Editing a helical minibinder against a Bacillus cereus group zinc finger protein

The surface covered by the binder began on the target's N-terminal helix, with its exposed leucines and a tryptophan. It continued across short helices and loops carrying proline, serine and threonine, and ended at a strand and turn with charged side chains. The target was a treble clef zinc finger domain-containing protein from the Bacillus cereus group, and the sequence used may represent just one domain of it.

Target sequence: MNIIKQQETICTSSLSLLLMWVTDLATLMPELSTQWHPTKNLNLSPSQIKKSSNKKVWWLCDKGHEWKTSVGARTGKNGTGCPYCSGQRVAVGENDLATLNPYLAKEWHPYKNGDLTPNDVTKGSHIKVWWVCKIGHEWESRIANRNNGNGCPHCRKAKLNK

Starting binder, a minibinder of 89 residues: DMKTELETMIEASKILIKENTEEIKILKKKIEAVKKDKKLSEKIRKIQIWQKKMHIQFPKTFISKLKIMIKILKIMLKTYKILQKIQNQ

Modelled complex:
């Protein structure tokens, strides 16, 4: 092998190593990397990890929510954001039904909803739950429908008969 | 060819250093704006300042890596030019 081809092989190998060295998460996705938790990831930093890594790490959003998920879950095709800001996870006292619509939460059925409470759901939830109105009528309706203003069907029926 | 590839990578790296140097200046201005933002709670202000200070470290680290990479690329280019000169004699 002549000396020029040998040097080109060395250069190609060296270029590959250099490119791998500069393709860390902090370089490729600096905005995402600002959500790296400052204290819960010990000595690991976004400059030391690849964007496709399956390693679970702590994140901190600009609203102060903390969660743990893999780097790949944040960077993938359907990459996820803060689960509390998106409403995928309930932050009790922030985005739960009891906090955001306490008058509606008062109509939550006391024993027909099992372990599920107004603190366990967001106001936009599609879950059907049992309600009781001020007169005592009971019915099942989606939380989102109640939050959009749909009330007791039996009270509507009684109004029409008057 | 390899010579052109090495020269192109050196020039691209220099451009990236300039761009990341300007990004650091922009981020420092954003930190000062967050410090003066009276609408933020103290907790949220501290978080945002902290995140922007972390953000500044990313382009600083990248610039440091790029400077090292340029030195390596220049050595590779010099070696290649010397070998071509020897072969043409």

All structures here were predicted, and every verdict on binding came from scoring those modelled interfaces, with nothing measured in the laboratory.

In the starting model, the binder's first helix rested Met2, Leu6 and Met9 on the target's N-terminal helix. Its long second helix supplied the other contacts, running from Ile44 beside target Lys63 to Gln87 beside target Ile4. At each step a script chose edits and applied them to the best design so far, called the incumbent.

Step 1 combined I49V and S64I in the binder's second helix, where neither Ile49 nor Ser64 had a consistent contact with the target. The variant ranked better and became the incumbent, so both edits were carried forward. The new side chains also stayed off the target, but other binder residues gained contacts: Gln48 settled against target Asp62 and hydrogen bonded to its backbone, and Gln51 added a hydrogen bond to the backbone of target Thr34. The edits may have adjusted how the helix sat, although their separate contributions could not be told apart.

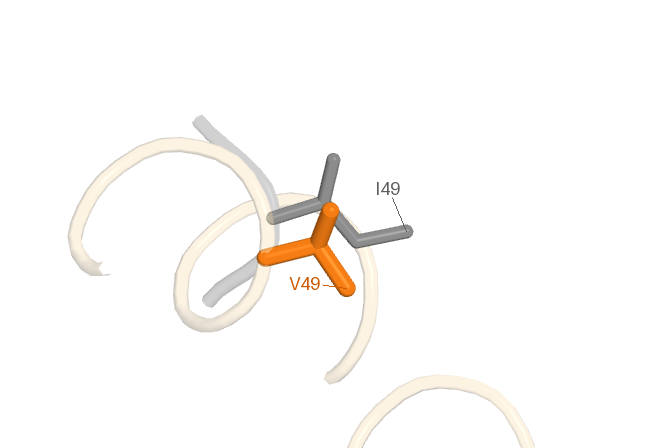
The I49V site, with the old side chain in gray and the new one in orange; target residues, blue in close-ups, were too distant to be drawn here. Only one of the repeated predictions is pictured each time, with dashes for its possible hydrogen bonds; some don't hold up in repeat predictions, and the text doesn't count them.

Step 2 tried H55K. Binder His55, on the second helix, had lain against target Pro30, Glu31 and Thr34. The edit was predicted to diminish binding greatly and was dropped. The variant could not be placed on the target with confidence, leaving no new contacts to inspect. Lysine might have seemed a natural partner for Glu31, but the result suggested that the flat, compact histidine ring fitted this patch in a way that a flexible charged chain could not.

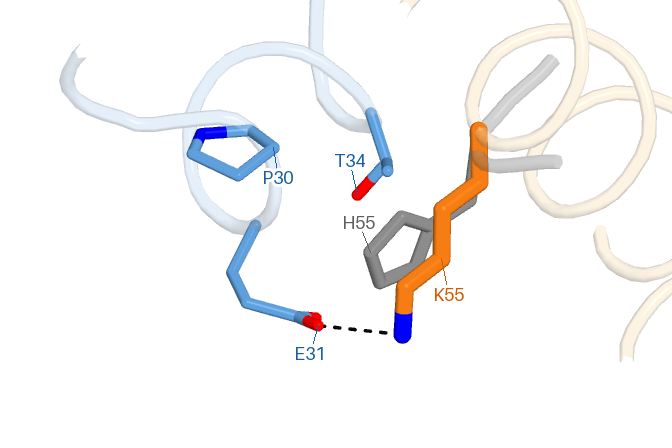
H55K on the binder, beside target Pro30, Glu31 and Thr34.

Step 3 made the edit Q51G, one helical turn earlier. Binder Gln51 had touched target Thr34 and hydrogen bonded to the backbones of Thr34 and Leu60. This design came out far behind in the prediction, and the incumbent stayed. No reliable bound arrangement emerged. Glycine has no side chain with which to bridge those two segments of the target, and it also tends to destabilize helices, so either effect could have contributed.

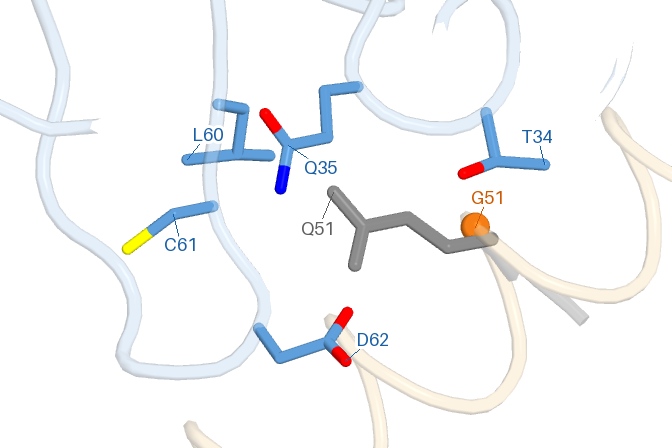
Q51G on the binder, with target Thr34, Gln35, Leu60, Cys61 and Asp62.

Step 4 introduced F58L midway along the second helix. The ring of binder Phe58 had nestled among target Ala26, Pro30, Ser33, Thr34 and Pro46. The variant ranked far worse than the incumbent and was set aside. Its position on the target was uncertain. Leucine kept the site hydrophobic, so the likely shortfall was in size and shape: a smaller, branched side chain cannot offer the broad aromatic face that often stacks well against proline.

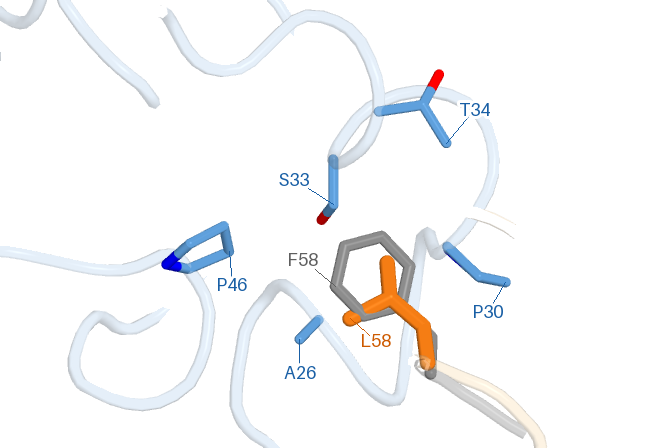
F58L on the binder, among target Ala26, Pro30, Ser33, Thr34 and Pro46.

Step 5 paired M76R with T79S toward the end of the second helix. Binder Met76 had covered Cys11, Ser14 and Leu15 on the target's N-terminal helix, while Thr79 only grazed target Gln7. The pair underperformed badly in silico, and neither edit was kept. The prediction gave no trustworthy complex. Forcing a charged arginine onto a largely nonpolar patch seemed the more probable cause, but a cost from the serine could not be excluded.

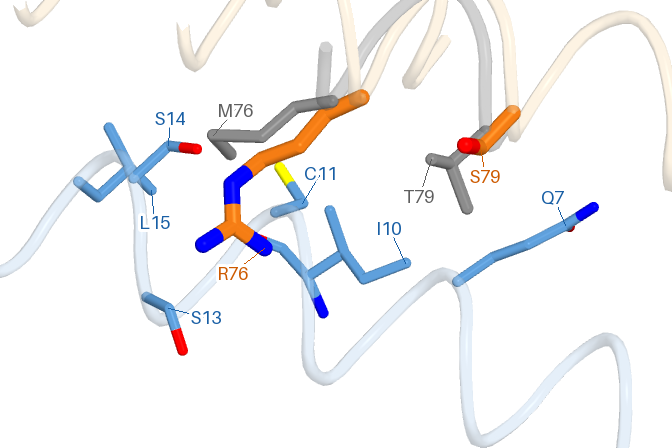
M76R and T79S on the binder, facing target Gln7, Ile10, Cys11, Ser13, Ser14 and Leu15.

Step 6 returned to binder Phe58 with F58H, again replacing the ring that sat among target Ala26, Pro30, Ser33, Thr34 and Pro46. Predicted binding fell sharply, and phenylalanine was retained. As with leucine, no dependable placement was found. Histidine is flat and aromatic, but smaller and more polar than phenylalanine. Together, the two substitutions suggested that this patch needed a ring both large and nonpolar.

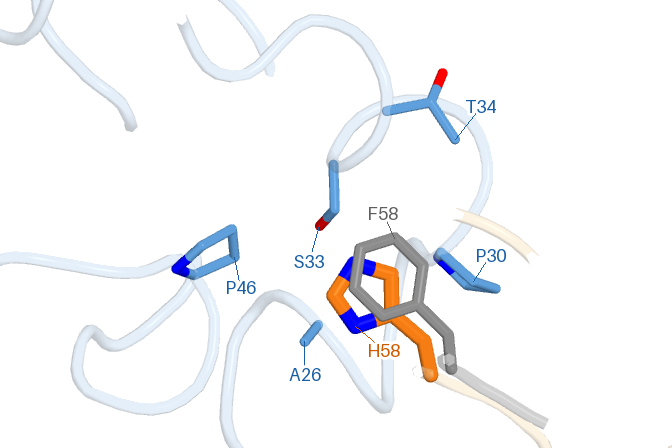
F58H on the binder, surrounded by target Ala26, Pro30, Ser33, Thr34 and Pro46.

Step 7 brought K65D and I72T together on the second helix. Binder Lys65 had stretched across target Trp21 and Val22, hydrogen bonding to the Trp21 backbone and forming a salt bridge with Asp24. Binder Ile72 had leaned on target Leu18. The result ranked far worse, and both edits were discarded. The model did not settle on a credible complex. Aspartate would have put a short, negative side chain near Asp24, and threonine would have offered Leu18 less nonpolar surface. Both were plausible causes, and this step did not separate them.

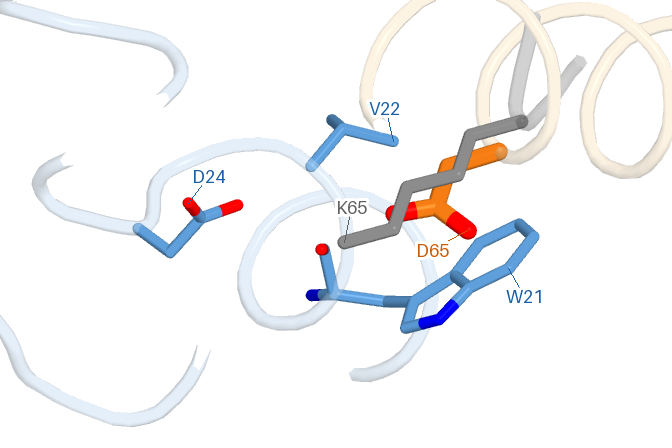
K65D, overlaid on the incumbent's pose, with target Trp21, Val22 and Asp24.

Step 8 applied E19I to the binder's first helix, where Glu19 had made no lasting contact with the target. The variant outperformed the incumbent in silico and replaced it, adding E19I to I49V and S64I. Ile19 did not engage the target either, and binder Gln51 lost its hydrogen bond to the backbone of target Thr34. The contacts therefore did not explain the gain. Better packing within the binder was one possibility.

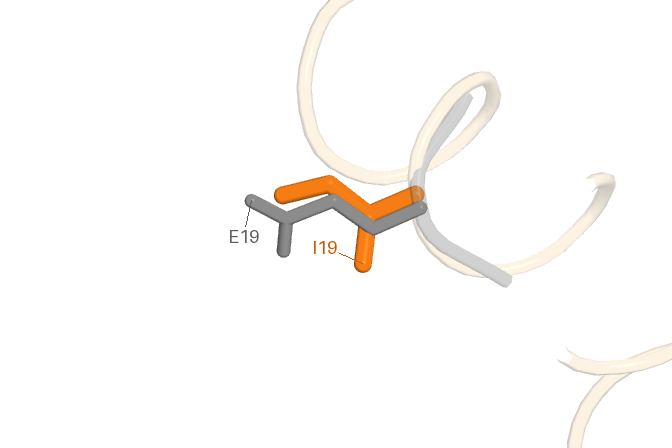
E19I on the binder, with no target residue near enough to be drawn.

Step 9 tested T79E, at the binder threonine that just brushed target Gln7. The design ranked about level with the incumbent, and the edit was not adopted. Glu79 made the same marginal contact, while binder Met69 picked up a contact with target Val22. Position 79 appeared to lie on the rim of the interface, where a charge could remain in water. That tolerance pointed further toward M76R as the trouble in step 5, without proving it.

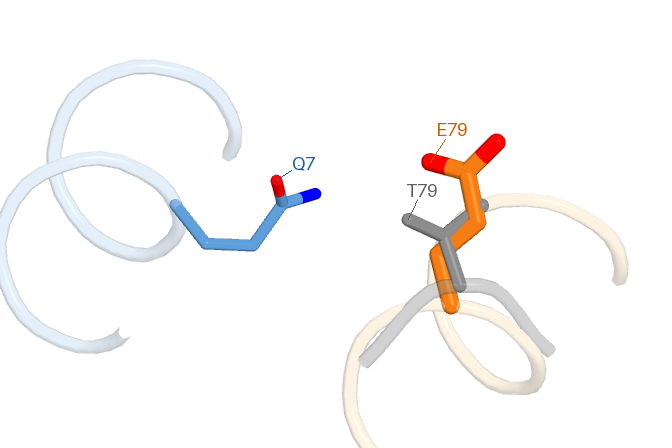
T79E on the binder, next to target Gln7.

Step 10 made the edit I47E near the start of the second helix. In the incumbent, binder Ile47 rested against Leu60 on a target strand. The variant came out far behind in the prediction and was rejected. No binding mode could be assigned with confidence. A carboxylate would probably have been poorly solvated against leucine, and it might also have been repelled by nearby target Asp62.

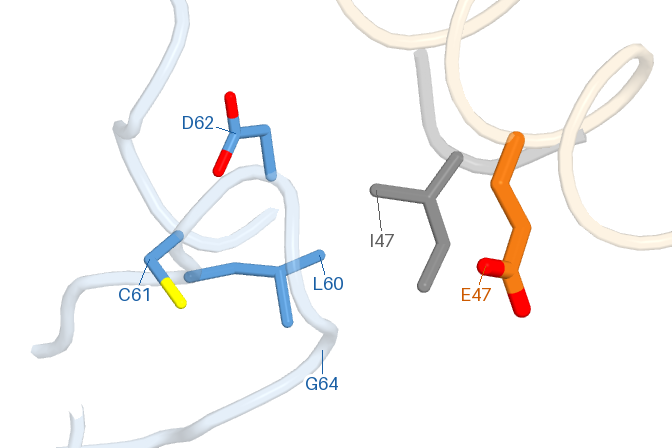
I47E, overlaid on the incumbent's pose, with target Leu60, Cys61, Asp62 and Gly64.

Step 11 edited both helices, with L6A in the first and I68F in the second. Binder Leu6 had contacted target Leu15, and binder Ile68 had contacted target Trp21. The design ranked worse, so the incumbent stood. Ala6 no longer held a contact with the target, whereas Phe68 still met Trp21 and binder Leu73 gained a contact with target Leu18. Reduced hydrophobic cover on Leu15 was a reasonable explanation, though the bulkier ring at position 68 could also have fitted less well.

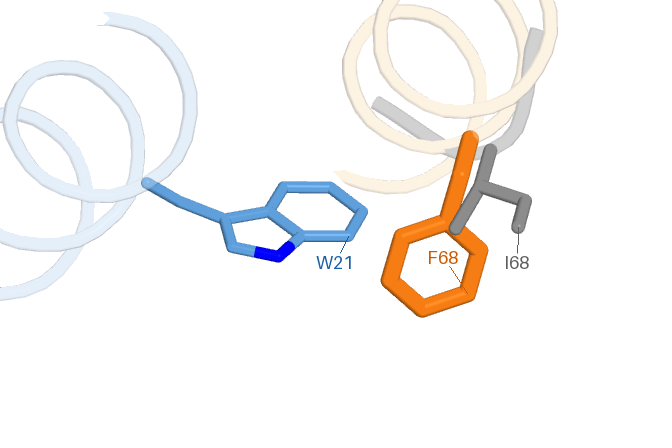
I68F on the binder, alongside target Trp21.

Step 12 combined Q48A and K65R on the second helix. Binder Gln48 had touched target Asp62 and hydrogen bonded to its backbone, while binder Lys65 had engaged target Trp21, Val22 and Asp24. Together the edits were predicted to diminish binding by a large margin, and neither was carried forward. Ala48 lost the hold on Asp62. Arg65 preserved the salt bridge to Asp24, along with the packing and backbone hydrogen bond at Trp21, but no longer touched Val22. The missing glutamine hydrogen bond, the altered fit of arginine, or both may have been responsible.

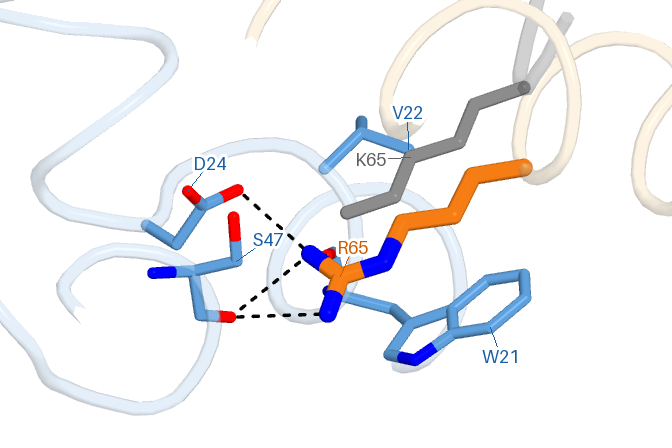
K65R on the binder, with target Trp21, Val22, Asp24 and Ser47.

Step 13 tried Y80F near the binder's C-terminus, where Tyr80 had lain against target Glu8 and hydrogen bonded to it. The prediction was essentially unchanged, and the incumbent kept its tyrosine. Phe80 lacked the hydrogen bond but contacted both Ile4 and Glu8 of the target. The hydroxyl seemed to add little, perhaps because water competes well for exposed hydrogen bonds, or because the ring's packing made up the difference.

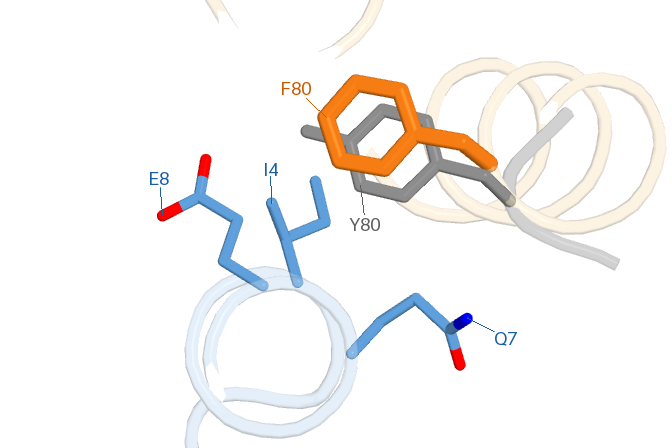
Y80F on the binder, near target Ile4, Gln7 and Glu8.

Step 14 introduced P59V. Binder Pro59 sat within the second helix, directly after Phe58, and had no regular contact with the target. This edit was predicted to boost binding, and the variant became the incumbent. Val59 likewise stayed clear of the target, and the contact between binder Ile47 and target Leu60 disappeared, so no new contact accounted for the gain. Proline cannot donate a helical backbone hydrogen bond, and replacing it may have steadied the segment carrying His55 and Phe58. The result also suggested that I47E had suffered more from its added charge than from lost packing.

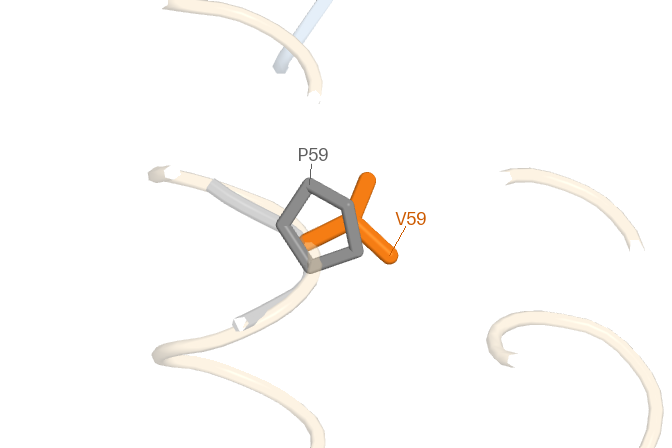
P59V on the binder, with no target residue within drawing range.

Step 15 made the edit Q51D. By then binder Gln51 touched target Thr34 and Asp62 and hydrogen bonded to the backbone of Leu60. The variant underperformed heavily in silico and was not kept. Its placement on the target was unresolved. Aspartate is shorter than glutamine, lacks its amide hydrogen bond donor, and would have brought negative charge close to Asp62. Since glycine had also fared poorly here, the reach and hydrogen bonding of glutamine seemed the common requirement.

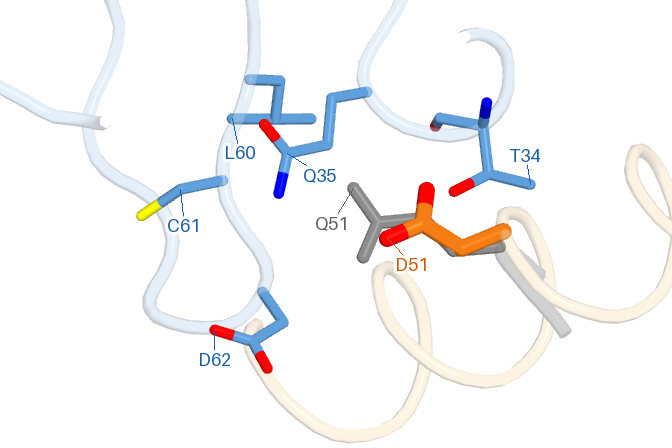
Q51D on the binder, with target Thr34, Gln35, Leu60, Cys61 and Asp62.

The best design overall was the incumbent from step 14, carrying E19I, I49V, P59V and S64I. It ranked far better than the starting binder, and its interface was predicted with confidence.

Final binder sequence: DMKTELETMIEASKILIKINTEEIKILKKKIEAVKKDKKLSEKIRKIQVWQKKMHIQFVKTFIIKLKIMIKILKIMLKTYKILQKIQNQ

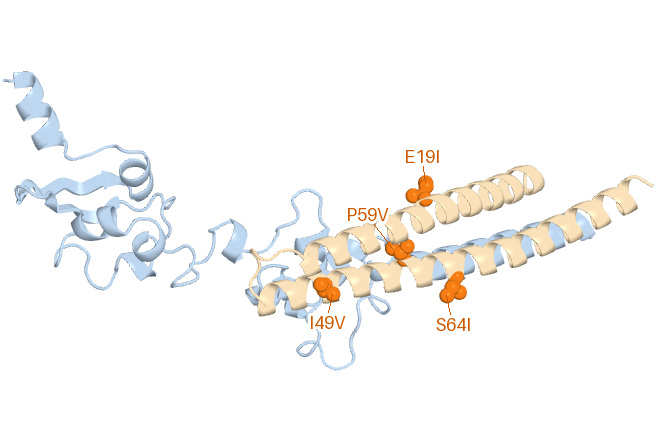
The whole final complex, with the target in pale blue, the binder in pale orange and the side chains changed by E19I, I49V, P59V and S64I as orange spheres.

On this target, the predictions favored keeping the central contact residues and editing around them. None of the retained edits made a steady contact with the target, and the two tested alone replaced a glutamate and a proline in the binder's helices with nonpolar residues. Single edits pointed most clearly to three binder positions as carrying the interface: a glutamine at 51 to reach the backbone of target Leu60, a histidine ring at 55 against target Pro30, Glu31 and Thr34, and a large nonpolar ring at 58 by target Pro30 and Pro46.

Paired edits gave less direct support for binder Gln48 at the backbone of target Asp62, for Lys65 across target Trp21, Val22 and Asp24, and for hydrophobic Leu6, Ile68, Ile72 and Met76 along the target's N-terminal helix. The rim was more permissive, accepting glutamate at binder position 79 and phenylalanine at 80. The predictions favored avoiding acidic side chains at binder positions 47 and 51, lysine at 55 and smaller substitutes for Phe58, and probably also a negative charge at 65 or a positive one at 76.